# Nanobody substitutions against a Sphingomonas endonuclease domain-containing protein

Target sequence: MRRAMTEPENRLWLALRGRRLNGVKFARQVVVGPYIVDFCARTPRLAIEVDGDTHTDQSRDDRRTSALARMGYRVIRFANSDIMTNIDGVLHDIGVALAATPHPTLSPPGRGLSDDRP

Starting nanobody sequence: QVQLVESGGGLVQAGGSLRLSCAASGFTSDVGSLHWYRQAPGKEREWVAAISLNGPSTHYADSVKGRFTISRDNAKNTVYLQMNSLKPEDTAVYYCNVRLFGRTGVLENYWGQGTQVTVSA

Predicted complex (target, then binder):
Amino acid sequence: MRRAMTEPENRLWLALRGRRLNGVKFARQVVVGPYIVDFCARTPRLAIEVDGDTHTDQSRDDRRTSALARMGYRVIRFANSDIMTNIDGVLHDIGVALAATPHPTLSPPGRGLSDDRP
Amino acid sequence: QVQLVESGGGLVQAGGSLRLSCAASGFTSDVGSLHWYRQAPGKEREWVAAISLNGPSTHYADSVKGRFTISRDNAKNTVYLQMNSLKPEDTAVYYCNVRLFGRTGVLENYWGQGTQVTVSA
């Protein structure tokens, strides 16, 4: 059973649902391994997390991000205040993430330090 | 370390123009976006515009569409905000903000110190 969305989560969902952002399908509260991700686009494997105003332990965030990356997911996090006061900037950033260079499972190895990363 | 330095602010009469610059250096990734924000006295910080660092994507707040243009000069590592048809309500401190995807896709968030824009009636 999914918990009720917070107001920032609802604001972001209304902007993402129905393929409203670049035609990409997002889902809410998606189970990925041991984690429940706030929003997820399965193709291109992008996870979006909405963090509350409480500070998150950097080490825990790093472990979660690394684990999701091993499952093929990139993670971006937004603060509640960014969503409530700056939804257009948040949507711009999500669009940039969606357009980012392909991950290693679909492309050849990069040529150098500035190329695509595995 | 990431460094962001804004410049180009000043006093201008309504209807006039200014061009703000954000010189950005020290990036560990070139995938991300640069945003302009502004904050008037006694008000919350307000998003103004954004540009992708490695692509053509730009977006604007409704209050500035058609008057402001964001652009990028990669040779100078600088993003500009051309502000035309300025109004007294555009008076604010303008901040640049860089958001980068790190190696693992984690969003890194950096702020400049701000530059004052004052538009007189």
């Amino acid at each position: 059973m999914r918990r009720a969305m917070t107001e920032p989560e609802n604001r972001l969902w209304l902007a993402l649902r129905g393929r409203r952002l670049n035609g990409v399908k997002f889902a809410r509260q998606v189970v990925v391994g041991p984690y429940i991700v706030d929003f997820c686009a399965r193709t291109p494997r992008l996870a979006i997390e909405v963090d509350g105003d409480t500070h998150t332990d950097q080490s825990r965030d790093d472990r979660r991000t690394s684990a999701l990356a091993r499952m093929g997911y990139r993670v971006i996090r937004f603060a509640n205040s960014d969503i409530m006061t700056n939804i257009d900037g948040v949507l711009h950033d999500i669009g940039v993430a969606l357009a980012a260079t392909p991950h290693p499972t679909l492309s050849p190895p990069g040529r150098g330090l500035s190329d695509d990363r595995p | 370390q990431v460094q962001l330095v804004e410049s180009g602010g000043g006093l201008v009469q309504a209807g006039g123009s200014l061009r703000l610059s954000c010189a950005a250096s020290g990036f560990t990734s070139d995938v991300g976006s640069l945003h302009w924000y502004r904050q008037a006295p006694g008000k919350e910080r307000e998003w103004v515009a954004a540009i992708s660092l490695n692509g053509p994507s730009t977006h604007y707040a409704d209050s500035v569409k058609g008057r402001f243009t964001i652009s990028r000069d990669n040779a100078k590592n600088t993003v500009y905000l051309q502000m035309n048809s300025l109004k007294p309500e555009d008076t604010a401190v303008y901040y640049c903000n860089v958001r980068l995807f790190g190696r693992t896709g984690v969003l890194e968030n950096y702020w400049g110190q701000g530059t004052q824009v004052t538009v007189s009636a």

The starting nanobody lies against a target helix running from Asp88 to about Ala99, the preceding loop at Asn86, and a neighboring strand at Ile76. All structures and effects described here are unverified predictions from a model, not measurements.

Numbering is sequential along each chain, not an antibody scheme. Substituted residues belong to the binder, and their contact partners to the target. Each candidate is built from and compared with the reference, the best design so far.

## His35Asn/Arg99Asp/Gly102Trp

In CDR1, His35 rests against target Gly89 and hydrogen-bonds to Asp93. In CDR3, Arg99 forms a salt bridge with the same aspartate, while Gly102 has no steady partner. The candidate is classified as strongly affinity-reducing in the prediction and cannot be placed reliably. A likely contributor is Asp99, which brings a negative charge to where a positive one paired with Asp93.

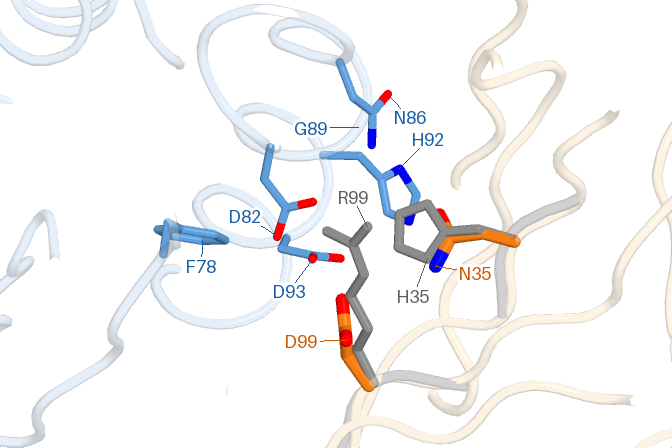
Arg99Asp and His35Asn overlaid on the reference pose near target Asp82, Gly89 and Asp93, with old side chains gray, new ones orange and target residues blue. Throughout, dashed lines are the polar contacts of just the one model drawn; the text counts only contacts that most of the models share.

## Ser52Ile/Thr58Pro/Phe101Tyr

Ser52 and Thr58 in CDR2 graze target His92, and Ser52 also grazes Val96. Phe101 sits against Ile76, Val96 and Ala97. For predicted binding, this set is highly detrimental. No dependable pose emerges. The tyrosine hydroxyl may suit that nonpolar patch poorly, though either CDR2 change could be responsible.

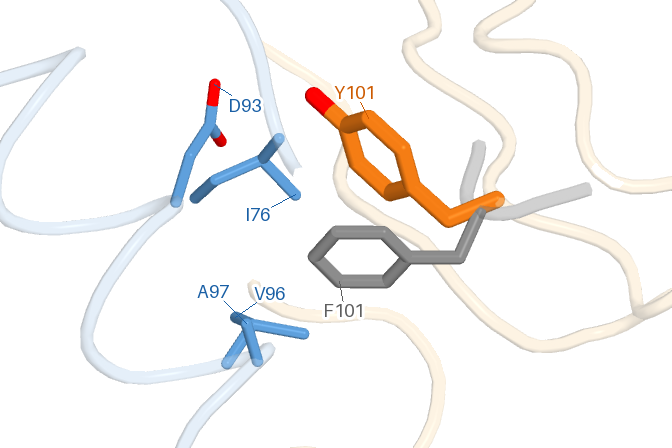
Phe101Tyr overlaid on the reference pose, with target Ile76, Asp93, Val96 and Ala97.

## Thr104Ala/Val106Pro

Both CDR3 residues only brush target Thr65. Taken together, the substitutions appear to favor binding in the model, and the candidate becomes the reference. Ala104 lightly touches Ala69 and Pro106 Asp62. Binder Ser33 gains a hydrogen bond to target His92, although binder Arg103 now approaches the like-charged target Arg74. Such slight new contacts explain little; proline may help by stiffening the loop.

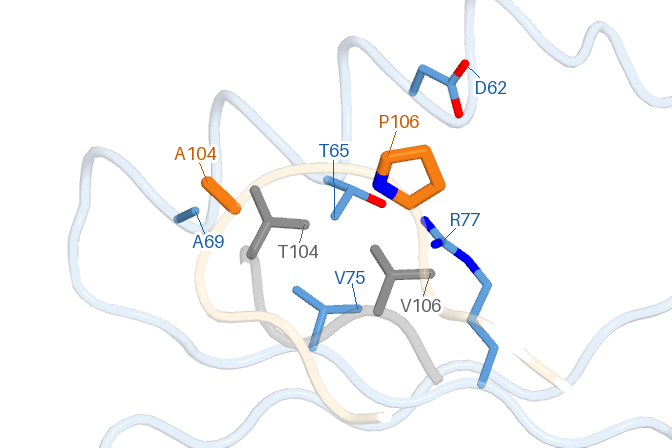
Thr104Ala and Val106Pro with target Asp62, Thr65 and Ala69.

## His59Pro/Leu107Ile

His59 in CDR2 lies against target His92 and hydrogen-bonds to it. Leu107 in CDR3 covers the strand at Val75, Ile76 and Arg77. The predicted classification is strongly affinity-reducing. The binder repositions, with Ile107 against Ile76 and Phe78. Pro59 still meets His92 but cannot hydrogen-bond through its side chain. Binder Ser33 also loses its bond to His92, and framework Trp47 its backbone bond to Asn86, losses that plausibly go uncompensated.

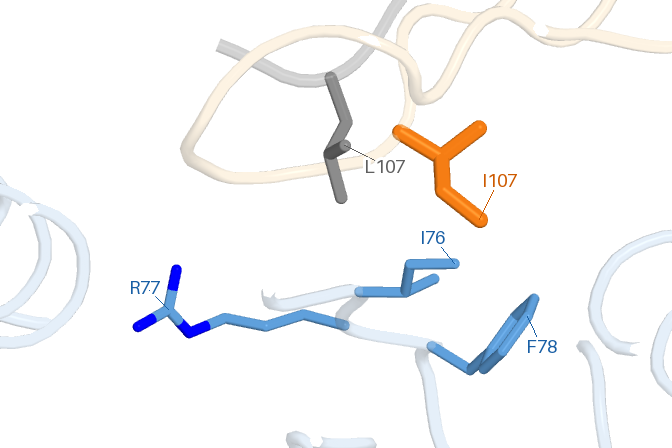
Leu107Ile with target Ile76, Arg77 and Phe78, the old binder overlaid on the new pose.

## Arg99Phe/Pro106Thr

In this reference, Arg99 forms salt bridges with target Asp82 and Asp93, and Pro106 skims Asp62. As far as modelled binding goes, the pair is severely detrimental, leaving the placement uncertain. Phenylalanine cannot balance the acidic side chains, which probably matters more than the light contact at 106.

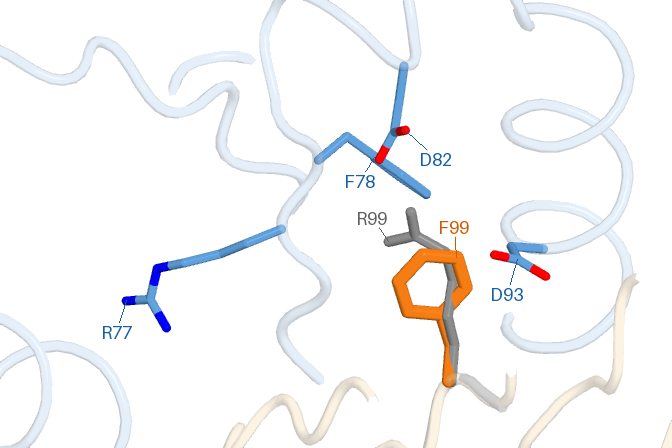
Arg99Phe overlaid on the reference pose, with target Phe78, Asp82 and Asp93.

## Ser57Trp/Thr58Ser

These CDR2 neighbors make only glancing contact with target His92. Together, the substitutions appear binding-neutral in the prediction, so the reference stays. Trp57 reaches Ala99 farther along the helix, and Ser58 still grazes His92. There seems to be room for a large ring at 57, without a clear gain here.

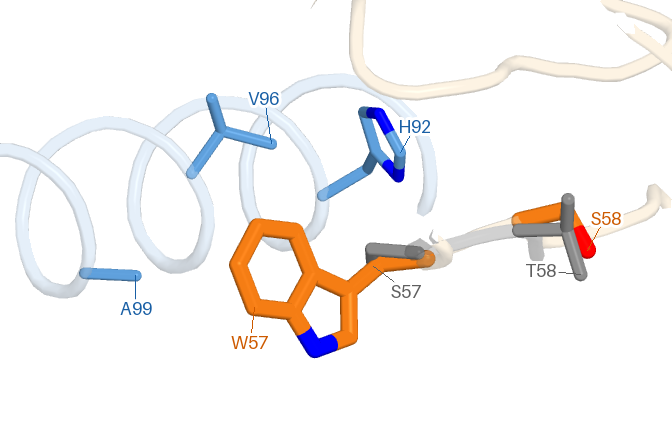
Ser57Trp and Thr58Ser with target His92, Val96 and Ala99.

## Gly102Ser/Pro106Val

Gly102 brushes target Arg74 and Val75, and Pro106 brushes Asp62. The model classifies this pair as affinity-reducing. In an altered pose, Ser102 finds no steady partner, Val106 grazes Val75, and binder Ser33 loses its bond to His92. Binder Leu107 gains Phe78 and the like-charge approach to Arg74 disappears, evidently without making up the difference. The result fits a useful role for Pro106 but does not isolate it.

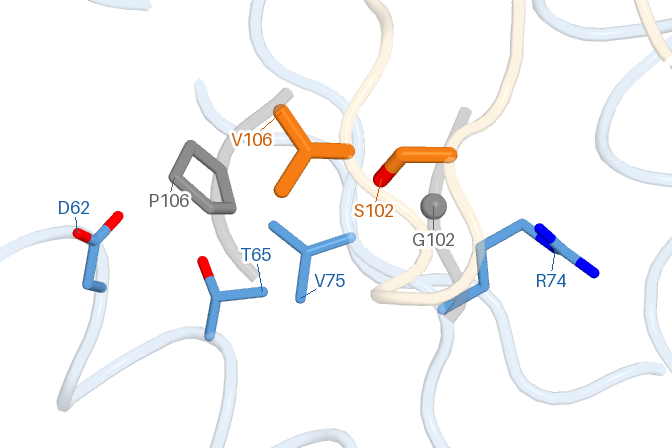
Gly102Ser and Pro106Val with target Asp62, Arg74 and Val75.

## His35Tyr/Ala50Gln

His35 contacts target Gly89 and Asp93, while Ala50 in CDR2 tucks against His92. The pair is expected to be detrimental to binding. Both new residues hydrogen-bond to Asp93, and the CDR3 backbone gains bonds to Arg74. However, the binder moves, losing contacts from its Val31 to Ala100, Ser33 to His92 and Trp47 to Asp88. The larger side chains may disturb the close fit against the helix.

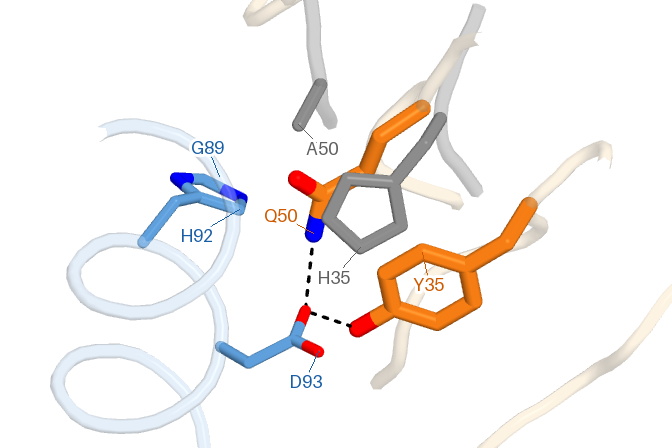
His35Tyr and Ala50Gln with target Gly89, His92 and Asp93.

## His35Asn/His59Thr

His35 hydrogen-bonds to target Asp93, and His59 to His92. Jointly, the substitutions appear to disfavor modelled binding strongly. Asn35 has no lasting contact, and Thr59 touches His92 without bonding. Binder Ser57 gains a bond to His92, but those from Ser33 to His92 and Trp47 to Asn86 disappear. Asparagine is probably too short to stand in for His35.

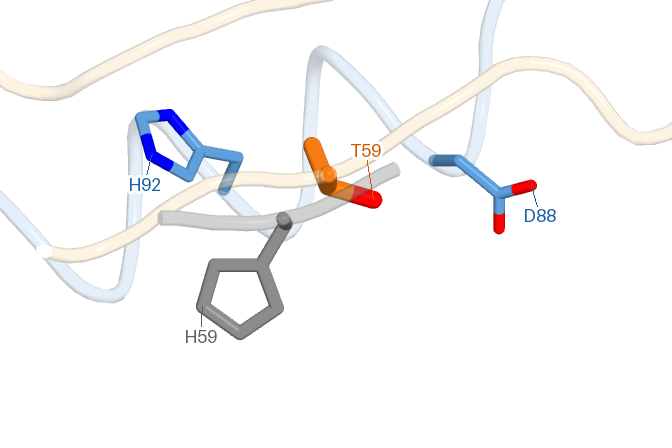
His59Thr with target Asp88 and His92.

## His35Val/Ser52His

His35 meets target Gly89 and Asp93, and Ser52 now nestles against Val96. The computed classification is strongly affinity-reducing, with no trustworthy placement. Valine cannot donate a side-chain hydrogen bond to Asp93, and histidine at 52 may crowd the helix.

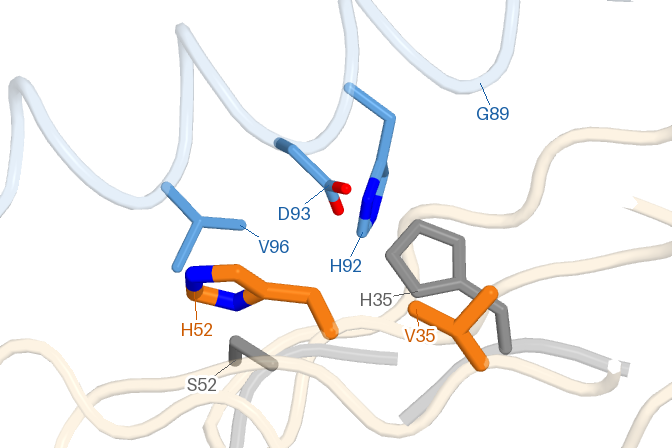
Ser52His and His35Val with target Gly89, His92, Asp93 and Val96.

## His35Thr/Ala50Leu

His35 and Ala50 face adjacent helical turns, at target Gly89, His92 and Asp93. For binding, the pair is predicted to be very detrimental, and the model finds no convincing arrangement. Threonine likely falls short of Asp93, while leucine adds bulk where a methyl group already reaches His92.

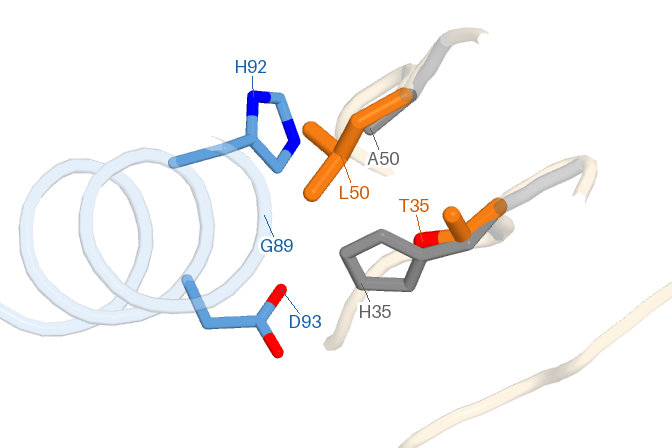
Ala50Leu and His35Thr overlaid on the reference pose, with target Gly89, His92 and Asp93.

## His35Thr/Phe101Leu/Gly102Tyr

His35 bonds to target Asp93. Phe101 lies among Ile76, Asp93, Val96 and Ala97, its backbone bonded to Arg74, and Gly102 skims Arg74 and Val75. As a set, the substitutions appear to disfavor binding heavily in the prediction. The pose is unresolved. Shrinking both 35 and 101 may loosen the hold around Asp93, though the effect of Tyr102 is unknown.

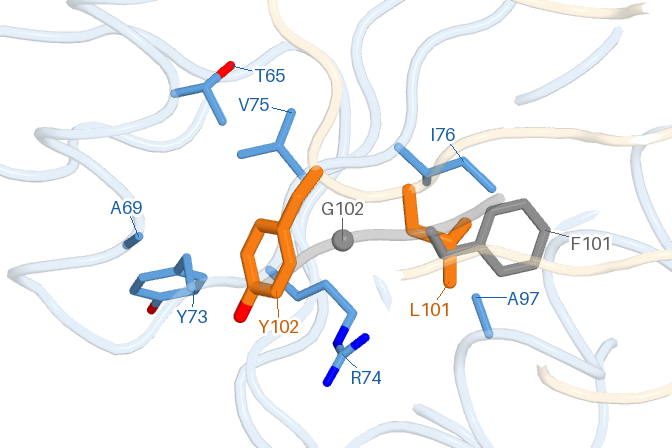
Phe101Leu and Gly102Tyr with target Arg74, Val75, Ile76 and Ala97.

## His59Leu/Phe101Tyr

His59 bonds to target His92, and Phe101 occupies the patch between Ile76 and the helix. The candidate is predicted to be strongly affinity-reducing. Leu59 contacts Asp88 and His92 without a hydrogen bond. Tyr101 bonds to Asp93 but gives up Ala97 and the backbone bond to Arg74. Framework Tyr37 gains a bond to Asn86, while Trp47 and Ser33 lose theirs to Asn86 and His92. The new polar contacts apparently do not repay those lost.

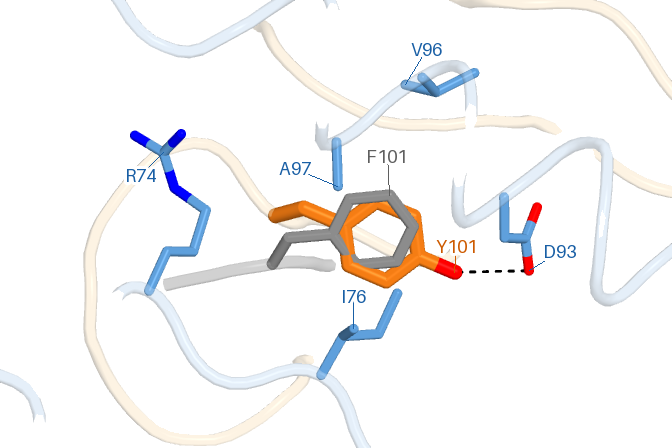
Phe101Tyr with target Arg74, Ile76, Asp93, Val96 and Ala97.

## Ser57Tyr/His59Pro/Leu107Val

Ser57 grazes target His92, His59 bonds to it, and Leu107 lies along Val75 to Arg77. As far as predicted binding goes, this set is beneficial, and it becomes the reference.

The binder settles differently. Tyr57 lies across Gly95, Val96 and Ala99 and hydrogen-bonds to Asn22. Val107 contacts Phe78 and pairs backbone to backbone with Arg77, while Pro59 stays against His92. Binder Tyr37 gains bonds to Asn86 and the Gly89 backbone. These additions likely outweigh the lost contacts from binder Val31 to Ala100, Ser33 and His59 to His92, and Trp47 to Asn86. His59Pro also appeared in a large loss with Leu107Ile, so its companions seem decisive.

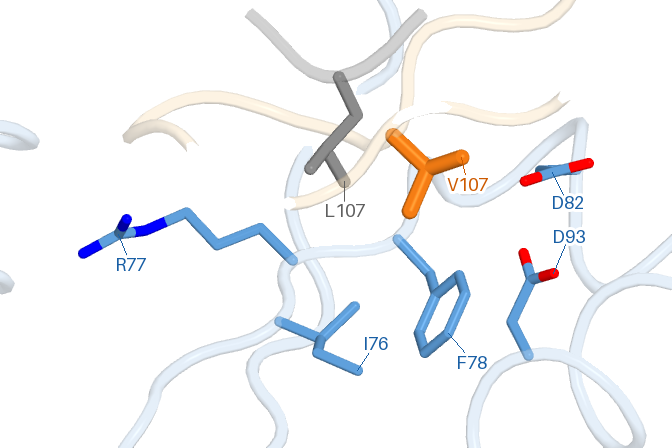
Leu107Val with target Ile76, Arg77 and Phe78, the old binder overlaid on the new pose.

## Gly102Leu/Val107Ile

Gly102 has no steady partner here, while Val107 touches target Phe78 and makes the backbone bond to Arg77. Together, the substitutions appear to disfavor computed binding greatly. Leu102 makes no lasting contact. Ile107 keeps Phe78 but loses the backbone bond, suggesting that one extra carbon hinders close pairing with the strand.

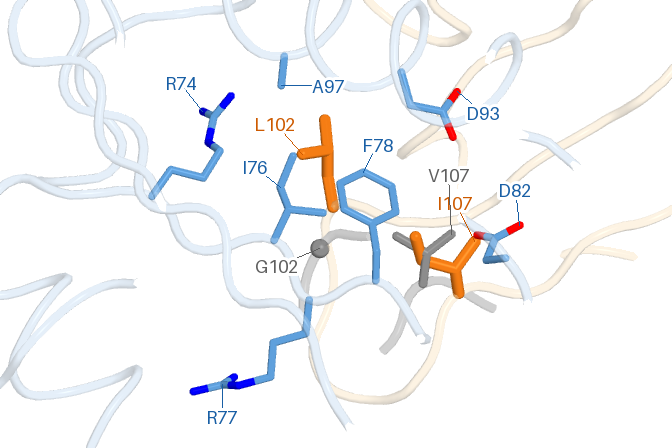
Val107Ile and Gly102Leu with target Arg74, Ile76, Arg77 and Phe78.

## Tyr57Glu/Arg99Tyr/Phe101Val

Tyr57 spans target Asn22 and the helix, Arg99 pairs with Asp82 and Asp93, and Phe101 contacts Ile76, Asp93 and Val96. The predicted classification is strongly affinity-reducing, and no reliable complex forms in the model. Removing a positive charge and two aromatic contacts at once is a plausible cause, but their shares cannot be separated.

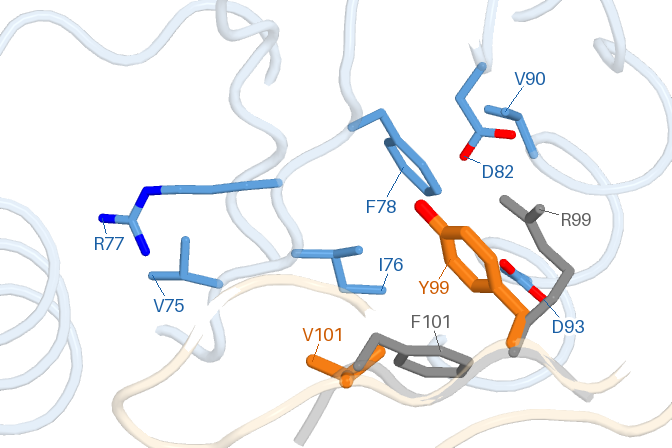
Arg99Tyr and Phe101Val overlaid on the reference pose, with target Ile76, Asp82 and Asp93.

## Gly102Leu/Asn109Ser

Gly102 lacks a steady contact, and Asn109 just reaches target Asp82. For binding, the pair is predicted to be beneficial and is carried forward as the reference. Leu102 only grazes Arg77, and Ser109 has no steady partner. The gain seems indirect: binder Arg103 now forms a salt bridge with Asp62, a hydrogen bond to Ser66 and a backbone bond to Thr65. Leu102's presence here also points toward Ile107 as the liability in their earlier pairing.

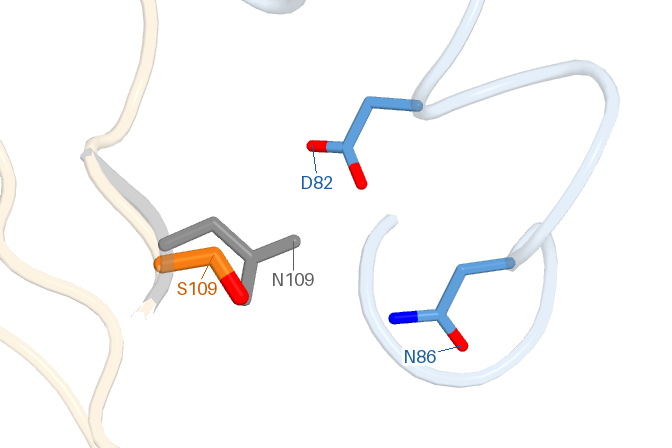
Asn109Ser with target Asp82 and Asn86.

## Ser33Gly/Phe101Leu

Ser33 in CDR1 hydrogen-bonds to target Asp93, and Phe101 contacts Ile76, Asp93 and Val96. Taken together, the substitutions appear to disfavor binding in the model. Gly33 loses the bond and merely brushes Val96, and Leu101 no longer reaches Ile76. Binder Tyr57 gains His92 and Leu102 gains Arg74, but Arg103 loses its links to Asp62 and Thr65, and Tyr37 its bond to Gly89. Smaller side chains here probably loosen the wider interface.

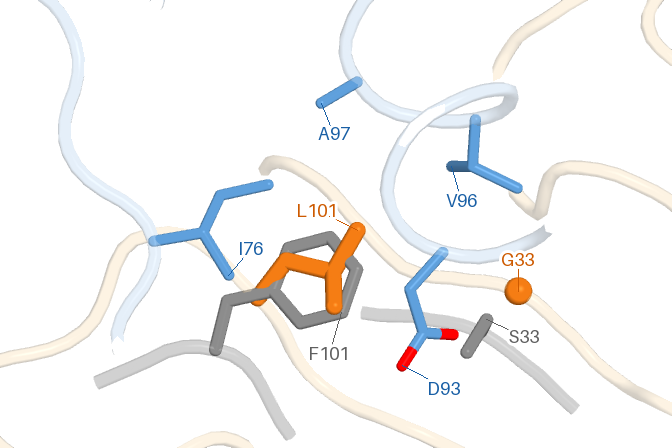
Phe101Leu and Ser33Gly with target Ile76, Asp93 and Val96.

## Ser29Asn/Ser33Thr

Ser29 has no steady target contact, while Ser33 bonds to Asp93. The predicted classification is affinity-neutral, and the reference is unchanged. Asn29 remains uninvolved. Thr33 keeps the bond and adds contact with Val96, suggesting that the hydroxyl matters more than the extra methyl.

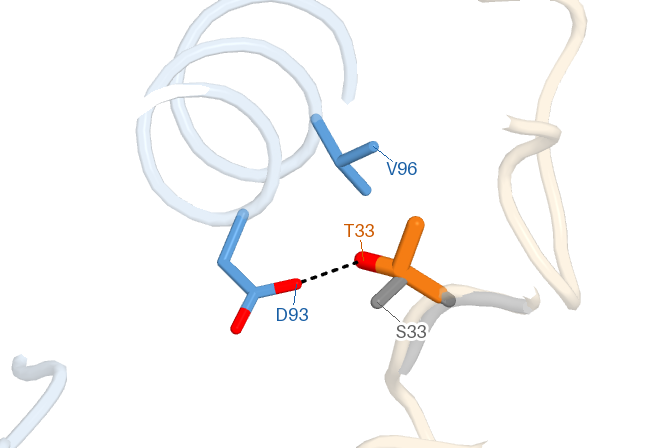
Ser33Thr with target Asp93 and Val96.

## The final design

The best design carries Ser57Tyr/His59Pro/Gly102Leu/Thr104Ala/Val106Pro/Leu107Val/Asn109Ser. It is predicted to bind far better than the start, with a confidently modelled interface.

Final sequence: QVQLVESGGGLVQAGGSLRLSCAASGFTSDVGSLHWYRQAPGKEREWVAAISLNGPYTPYADSVKGRFTISRDNAKNTVYLQMNSLKPEDTAVYYCNVRLFLRAGPVESYWGQGTQVTVSA

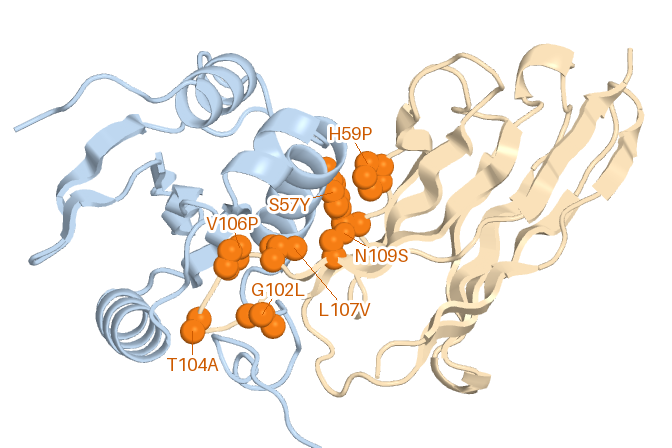
The final complex, target pale blue and binder pale orange, with side chains that differ from the start as orange spheres.

## What this target wants from a binder

The predictions favor hydrogen-bond donors and positive charge around target Asp93: a small hydroxyl residue at binder 33, histidine at 35, and arginine at 99, which also reaches Asp82. They favor phenylalanine at 101, between target Ile76 and Val96, and tyrosine at 57, covering the helix and bonding to Asn22. Framework Tyr37 and Trp47 hold the start of that helix.

Along the target strand, the favored arrangement has binder Pro106 against Arg77 to Ala79 and the compact Val107 paired with the Arg77 backbone. Binder Arg103, Ala104 and Gly105 extend the interface onto the helix from Gln58 to Ser66, with the arginine matching Asp62.

The predictions argue against replacing His35, Arg99 or Phe101, enlarging binder positions 50 and 52, or placing isoleucine at 107. Every candidate combines substitutions, so these preferences are inferred from recurring patterns and contacts, not from isolated effects.